# Reshaping a nanobody against a DUF4258 domain protein

The starting design was a 124-residue nanobody (VHH) that set all three CDRs against a DUF4258 domain-containing protein from Streptosporangiales. Every structure and binding effect here was computed rather than measured.

Target sequence: MSKPYPIVELPLDWDEANLDHAQRHGVTRDEIEQVVRNEPDVQQSRNRDGEAIPDHYLLVGSTDEGRRVTVVVLYPVTKLRDWGEYELEIARPITAYDTPKGRR

Starting nanobody: EVQLVESGGGVVQPGGSLRLSCAASGFTLSDYVMYWYRQAAGIERELIAAIYSSGVLHYVDSVKGRFTISRDNSENTMYLQMNSLRAEDTGLYYCARDDEFGPIIGRIEDIDSWGQGTLVTVSS

The predicted pose of the binder on its target:
């Protein structure tokens, strides 16, 4: 069955606005990036009415050491490089946390 | 420090209009899903509107067509324009930031930051 969701890859969009907030639940930037490259399961966030929220995804996976982590990202975030000659669609981490046991 | 400060509440007649503001500090408002909730006396807080990070808007049926949520990213401020106000719109209005925990967003137990609320009274 084909997946309806995007494949999120490195690099991630980091700046001063999201760096501390994304790590506030004790999952480090390095761990977030490990989850992204370790082929996480992708889920789209939903509102209370069950409607999918555009551009809002959960990446559910493992760090290199086996820690189960969920990363919440905005995707895509479009970045222009080289004066518009190259367009890059990347994910922007918002938060990350240990995956609750019932959501493995 | 994360802060949310609501303003713009007041007393208005039925059919009138008010514009509420939610000034945010300590975070970039557009990185988060933001909500307006309201609480009438004797009732639990209820979600009324959301603005998602992408700019997509969501309204509950009771306010659709009457209320408009918006934001000004340069001022880090969210707004609620309330038109055609009714007596049942009376209550404390709160802005809220979602902690974005879990696949379902907008549950009150998942709100990690609240403002202090601004009172809206609709009376004849």
């Amino acid at each position: 069955m084909s997946k309806p969701y995007p494949i999120v890859e490195l690099p991630l969009d980091w700046d001063e606005a999201n760096l501390d907030h994304a790590q506030r639940h004790g999952v480090t930037r390095d761990e977030i990036e490990q989850v992204v490259r370790n082929e996480p399961d992708v889920q789209q966030s939903r509102n209370r009415d069950g409607e999918a929220i555009p551009d809002h995804y959960l990446l559910v996976g493992s760090t290199d050491e086996g820690r189960r982590v969920t990363v919440v990202v905005l995707y895509p975030v479009t970045k222009l490089r080289d004066w518009g000659e190259y367009e890059l669609e990347i994910a922007r981490p918002i938060t990350a946390y240990d995956t609750p046991k019932g959501r493995r | 420090e994360v802060q949310l400060v609501e303003s713009g509440g007041g007393v208005v007649q039925p059919g009138g209009s008010l514009r509420l503001s939610c000034a945010a500090s300590g975070f970039t408002l557009s990185d988060y899903v933001m909500y307006w909730y309201r609480q009438a006396a004797g009732i639990e807080r209820e979600l009324i509107a959301a603005i998602y990070s992408s700019g997509v808007l969501h309204y509950v049926d009771s306010v659709k067509g009457r209320f408009t949520i918006s934001r000004d990213n340069s001022e880090n401020t969210m707004y609620l324009q309330m038109n055609s106000l009714r007596a049942e719109d009376t209550g404390l209005y709160y802005c809220a930031r979602d902690d974005e925990f879990g696949p379902i967003i907008g549950r009150i137990e998942d709100i990690d930051s609240w403002g202090q609320g601004t009172l809206v009274t609709v009376s004849s």

Numbering runs sequentially along each chain, not by an antibody scheme. In CDR1, Asp31 formed a salt bridge with target Arg92, and Tyr32 hydrogen-bonded to target His21. CDR2 rested against target Ile53, Pro54, Asp55 and Leu74. In CDR3, Glu100 hydrogen-bonded to target His56, Phe101 and Gly102 met target Tyr97, and Pro103 and Ile105 paired backbone to backbone with target Arg46.

## Trial 1: D98G, R107I

Versus the starting sequence, the D98G/R107I variant was probably the weaker binder. Binder Asp98 had no lasting target contact, and Arg107 only grazed target Arg48. The variant could not be placed reliably, and those sparse contacts did not explain why.

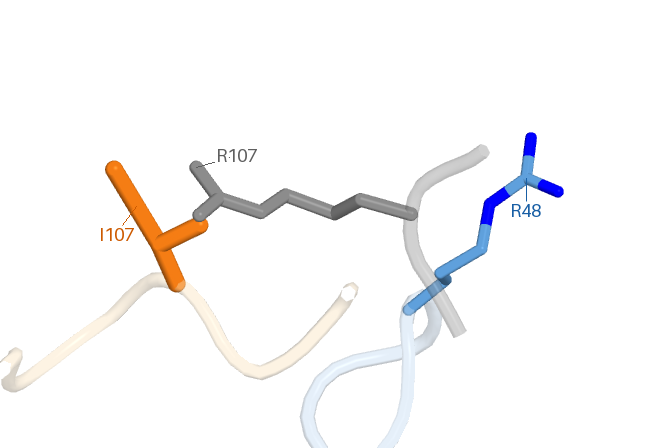
R107I near target Arg48, overlaid on the starting pose, with the old side chain gray, the new one orange and the target blue. Each close-up shows one of several predicted models, with close polar atoms joined by dashes; the text follows the consensus of the predictions, so the two can differ.

## Trial 2: Y52F, E100D, F101Y

Together, Y52F, E100D and F101Y were expected to weaken the complex. Binder Tyr52 had leaned on target Ile53, Glu100 on target His56 and Val72, and Phe101 on target Tyr97. No dependable binding mode emerged. The shorter aspartate may have missed the His56 hydrogen bond, though its effect was not isolated.

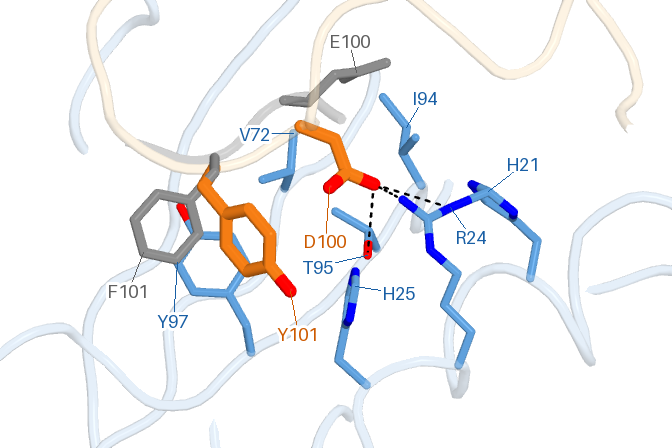
E100D and F101Y among target residues including His25, Val72 and Tyr97.

## Trial 3: F101E, R107D, D112L

As for F101E, R107D and D112L, the nanobody ended up with worse predicted binding. Binder Arg107 and Asp112 had only brushed target Arg48 and Arg24, respectively. The new geometry was uncertain, but replacing the ring against target Tyr97 with a carboxylate may have carried a desolvation cost.

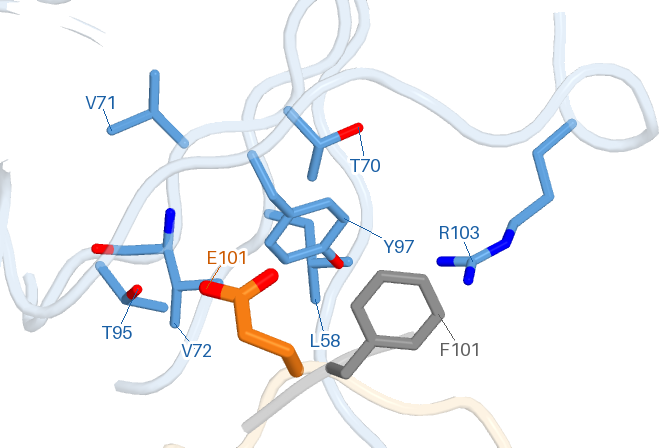
F101E overlaid on the starting pose, near target Leu58, Val72 and Tyr97.

## Trial 4: L57T, F101P, I104V

Compared with the start, the L57T/F101P/I104V variant was probably the stronger binder, and it became the parent sequence. Where Phe101 had lain against target Tyr97, Pro101 hydrogen-bonded to it through the backbone, taking over from binder Gly102, and nestled against target His56 and Val72. Binder Val104 sat more firmly on target Arg48 than isoleucine had, while position 57 stayed out of contact.

Binder Glu100 also gained packing with target His25 and Tyr97, and binder Pro103 with target Leu58. Proline restricts the backbone and may have favored a better-fitting CDR3 shape.

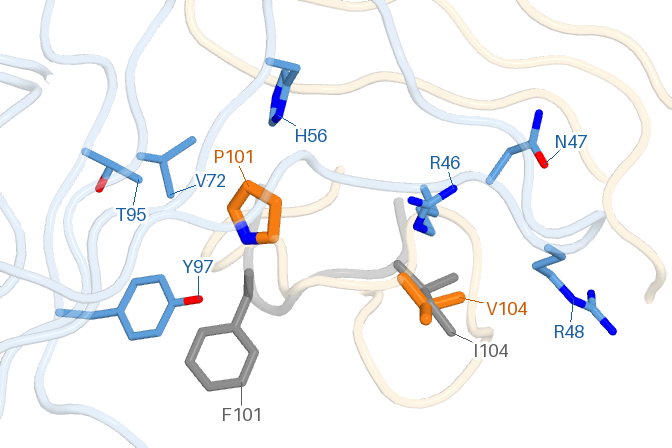
F101P and I104V with target Arg48, His56, Val72 and Tyr97.

## Trial 5: Y32M, D99N, G102S

Y32M, D99N and G102S were expected to weaken the complex greatly. In the parent, binder Tyr32 hydrogen-bonded to target Arg24, while Asp99 formed a salt bridge with that arginine and a hydrogen bond with target His25. The variant found no convincing fit, perhaps because Arg24 had lost both a hydroxyl and a countercharge.

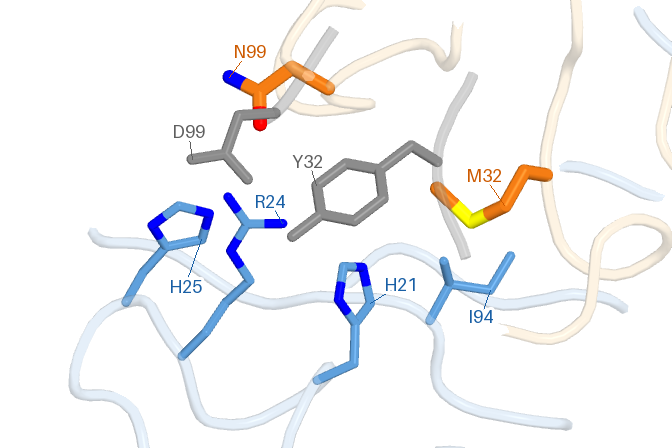
D99N and Y32M beside target His21, Arg24 and His25.

## Trial 6: P101V, G106W, R107E

With P101V, G106W and R107E, modelled binding ended up far worse. Binder Pro101 had engaged target His56, Val72 and Tyr97, while Gly106 and Arg107 skimmed target Arg48. Removing a proline and a glycine together could have reshaped CDR3, although no trustworthy structure was available to show it.

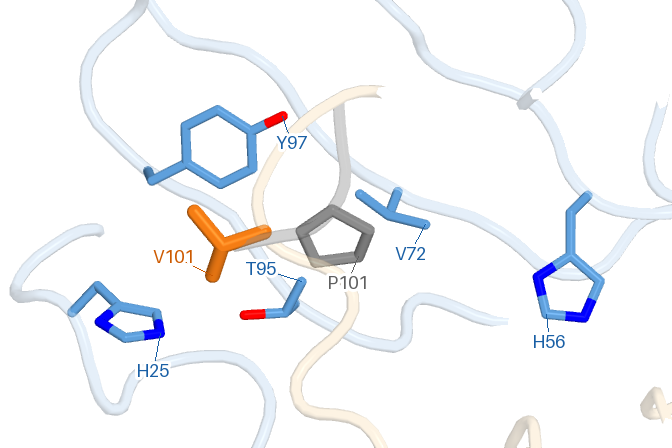
P101V near target His56, Val72 and Tyr97.

## Trial 7: Y52F, S54W

Versus the parent sequence, the Y52F/S54W variant was probably a much weaker binder. Binder Tyr52 had rested on target Ile53, and Ser54 had just reached target Leu74. Nonpolar rings would seem to suit such neighbors, so the old contacts did not explain the loss, and the new ones were unresolved.

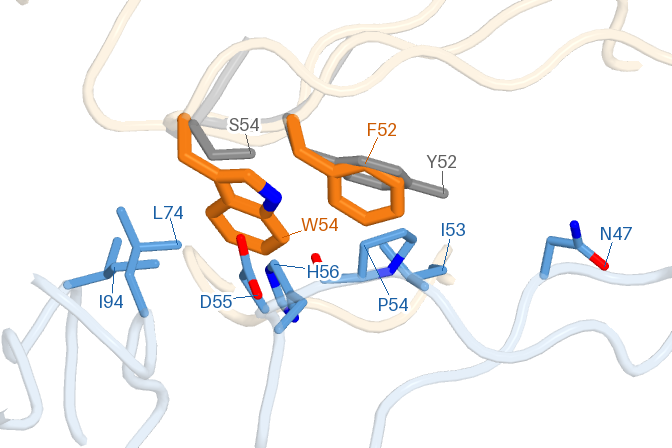
S54W and Y52F overlaid on the parent pose, near target Ile53, His56 and Leu74.

## Trial 8: V33Y, S53G, G102A

The combination of V33Y, S53G and G102A was expected to destabilize the complex severely. Binder Val33 had lightly touched target His56, Ser53 had met target Leu74, and Gly102 had lain near target Ser45, Leu58, Tyr97 and Arg103. Crowding at 33 or 102 was plausible, but the variant's placement remained unclear.

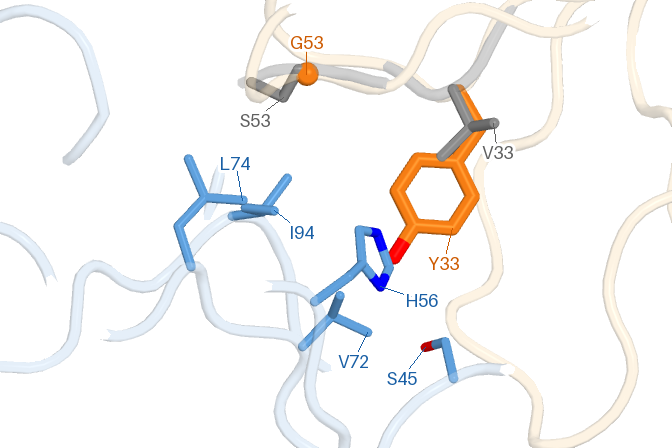
V33Y and S53G overlaid on the parent pose, near target His56 and Leu74.

## Trial 9: D31H, G102L

As for D31H and G102L, predicted binding came out far worse. Binder Asp31 had hydrogen-bonded to target His21 in the parent, whereas the variant had no settled orientation. Histidine may have disturbed that bond, or leucine may not have fitted where glycine sat.

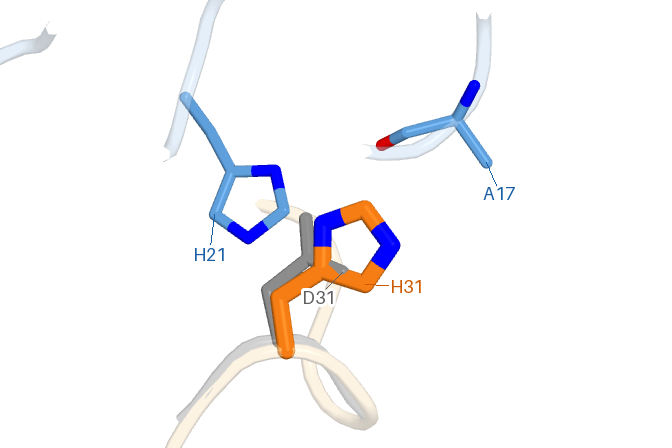
D31H overlaid on the parent pose, beside target Ala17 and His21.

## Trial 10: G102A, I105T

Against the parent sequence, the G102A/I105T variant was probably far weaker. Binder Ile105 had covered target Ser45 and Ile53 while its backbone bonded to target Arg46. No reliable complex emerged. Threonine offered less nonpolar surface, and even a methyl group at 102 might have strained the loop.

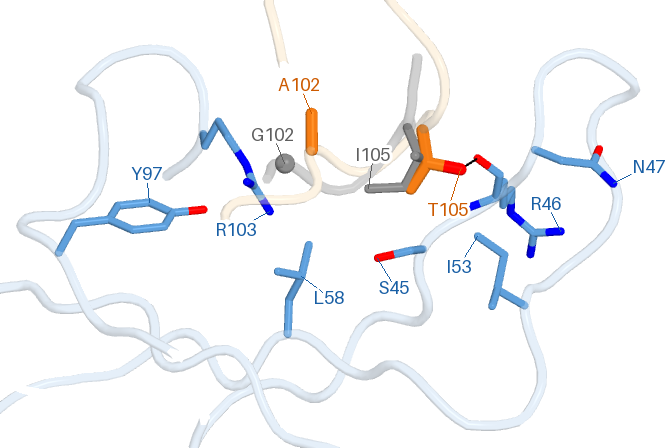
I105T and G102A with target Ser45, Arg46, Ile53 and Tyr97.

## Trial 11: S54W, E100K, I108E

S54W, E100K and I108E were expected to strengthen the complex, and all were carried forward. Serine had hardly reached target Leu74, but Trp54 spread across both Leu74 and His56. Binder Lys100 kept glutamate's packing with target His25 and Tyr97, suggesting that this contact did not require a negative charge. Binder position 108 stayed off the interface, Asp31 gained a backbone hydrogen bond to target His21, and Pro101 lost its packing with target Val72.

S54W had also appeared in trial 7, so its effect apparently depended on its companions.

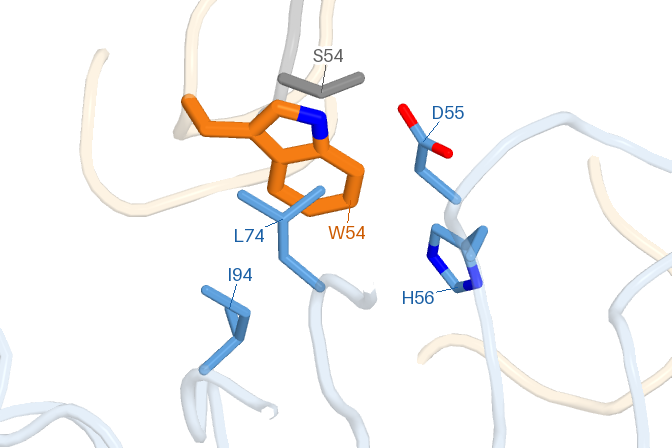
S54W with target Asp55, His56, Leu74 and Ile94.

## Trial 12: Y32L, K100S, P101F

With Y32L, K100S and P101F, the nanobody ended up with much poorer computed binding. Binder Tyr32 had contacted target His21, Lys100 target His25 and Tyr97, and Pro101 target Tyr97. The variant's arrangement was doubtful, but smaller side chains at 32 and 100 may have shed packing just as the loop lost proline's restraint.

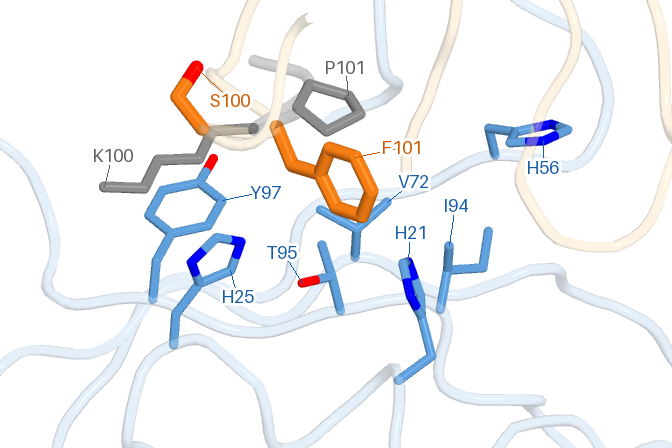
P101F and K100S near target His25, His56 and Tyr97.

## Trial 13: D31Y, H58I

Versus the parent sequence, the D31Y/H58I variant was probably the weaker binder. Binder Tyr31 kept aspartate's packing and backbone hydrogen bond with target His21. Binder Ile58 grazed target Ile53 and Pro54, where histidine had made no persistent contact. These contacts left the decline unexplained.

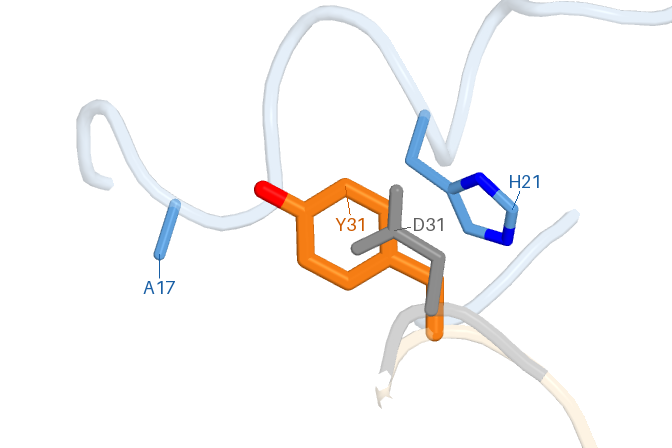
D31Y beside target Ala17 and His21.

## Trial 14: Y32T, P101R, V104A

Y32T, P101R and V104A were expected to weaken the complex sharply. They trimmed the side chains lying against target His21 and Arg48 and removed the proline bonded to target Tyr97. Lost packing and a looser CDR3 were reasonable suspects, though no clear binding geometry remained.

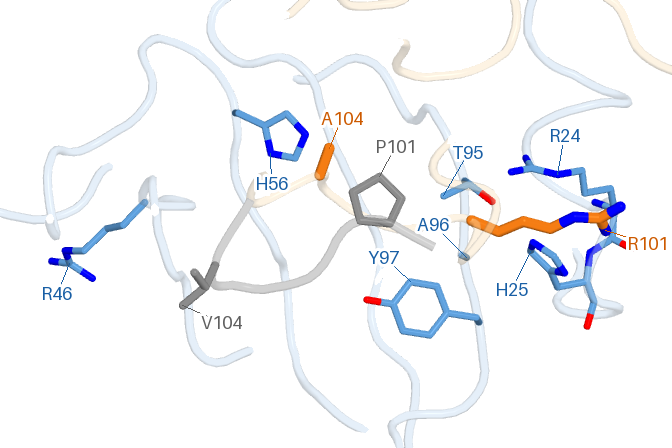
P101R and V104A overlaid on the parent pose, near target Arg46, His56 and Tyr97.

## Trial 15: W54S, P101Y, V104I

As for W54S, P101Y and V104I, predicted binding ended up far worse. Binder Trp54 had covered target His56 and Leu74, Pro101 had bonded to target Tyr97, and Val104 had met target Arg48. The variant could not be positioned with confidence, possibly because CDR2 packing and CDR3 shape suffered together.

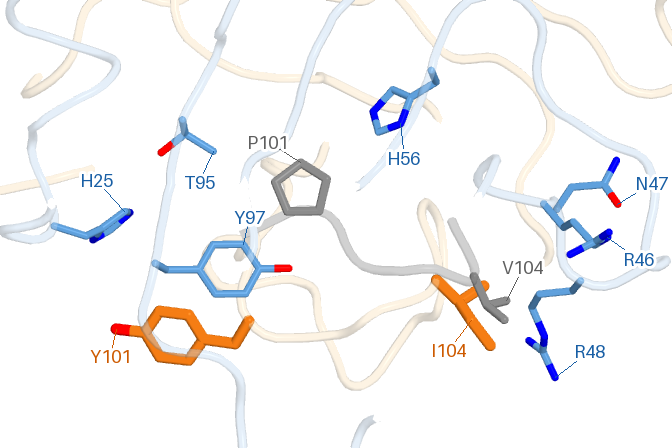
P101Y and V104I overlaid on the parent pose, near target Arg48, His56 and Tyr97.

## Trial 16: Y52R, P101F

Next to the parent sequence, the Y52R/P101F variant was probably a far weaker binder. Binder Tyr52 had lain across target Ile53 and His56, a surface that may suit a ring better than a flexible cation. The proline bonded to target Tyr97 was also gone, and no credible fit was found.

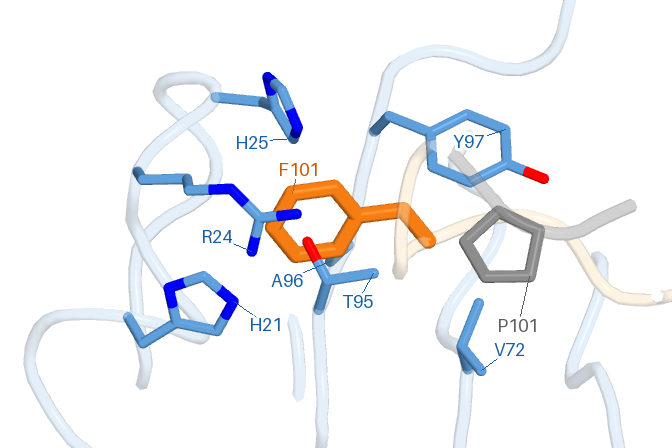
P101F overlaid on the parent pose, near target His25, Val72 and Tyr97.

## Trial 17: V33D, Y52F

V33D and Y52F were expected to strengthen the complex greatly, and both entered the parent sequence. Valine had only brushed target His56, whereas Asp33 hydrogen-bonded to it, giving the imidazole a polar partner. Binder Phe52 preserved tyrosine's packing with target Ile53 and His56. Binder Pro101 regained target Val72, and Ile105 shifted from target Ser45 to Asn47.

The new hydrogen bond was an appealing explanation, since Y52F had appeared in two losing variants, but neither substitution was tested alone.

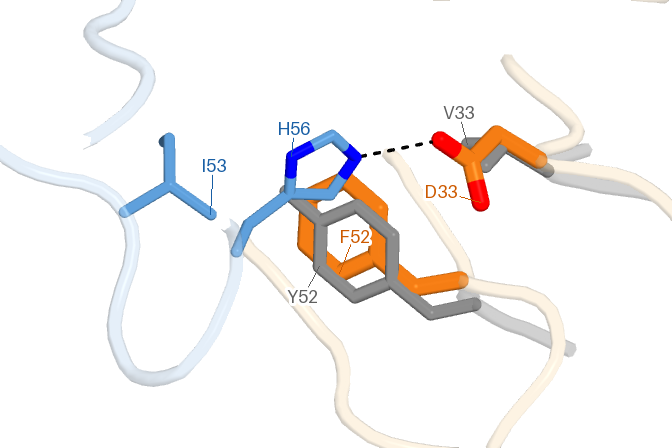
Y52F and V33D with target Ile53 and His56.

## Trial 18: W54S, D98G

With W54S and D98G, modelled binding ended up worse. Binder Trp54 had spanned target Asp55, His56, Leu74 and Ile94, and serine retained only Leu74. Binder position 98 remained out of contact, while His58 gained packing with target Asn47. The lost indole surface was the likeliest cause, although Gly98 could also have loosened CDR3.

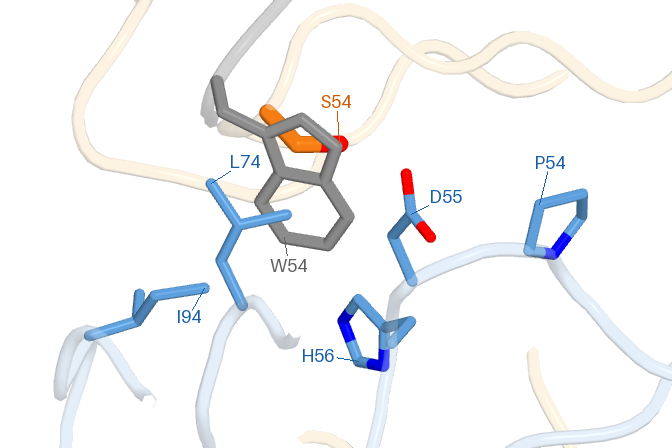
W54S with target Asp55, His56, Leu74 and Ile94.

## Trial 19: F52Y, H58Y, G102S

Versus the parent sequence, the F52Y/H58Y/G102S variant was probably much weaker. Binder Phe52 had contacted target Ile53 and His56, and His58 had hydrogen-bonded to target Asn47 while touching Ile53. The new pose was unreliable. A bulkier Tyr58 may have broken that bond, or Ser102 may have distorted the loop.

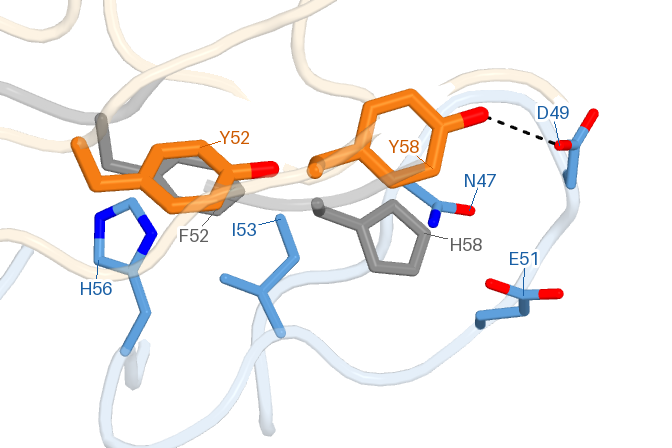
H58Y and F52Y near target Asn47, Ile53 and His56.

## The final design and what the target wanted

The best design came from trial 17 and was predicted to bind far better than the start, with a confidently modelled interface. It carried V33D, Y52F, S54W, L57T, E100K, F101P, I104V and I108E.

Final sequence: EVQLVESGGGVVQPGGSLRLSCAASGFTLSDYDMYWYRQAAGIERELIAAIFSWGVTHYVDSVKGRFTISRDNSENTMYLQMNSLRAEDTGLYYCARDDKPGPVIGREEDIDSWGQGTLVTVSS

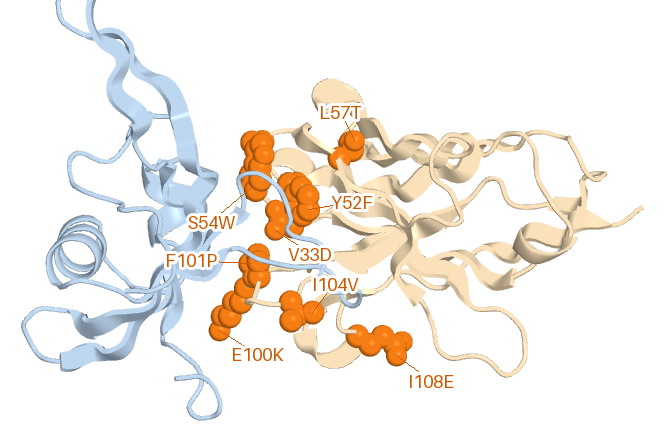
The final complex, with the target pale blue, the binder pale orange and side chains that differ from the start as orange spheres.

Around target His56, the predictions favored a hydrogen-bonding aspartate at binder position 33, a phenyl ring at 52 and a broad aromatic at 54 that also reached target Leu74 and Ile94. Context mattered, because Phe52 and Trp54 had fared badly together in an earlier parent.

At target His21, Arg24 and His25, the favored binder offered Asp31 and Tyr32 for packing, Asp99 for a salt bridge and a long side chain at 100. Further along CDR3, Pro101 made a backbone hydrogen bond to target Tyr97, Pro103 and Ile105 paired with the backbone of target Arg46, and Val104 and Ile105 supplied nonpolar packing.

The predictions argued against shrinking binder Trp54 or replacing Tyr32, Pro101 or Gly102. Every variant that lost one of those last three had far worse predicted binding, although each carried other substitutions as well.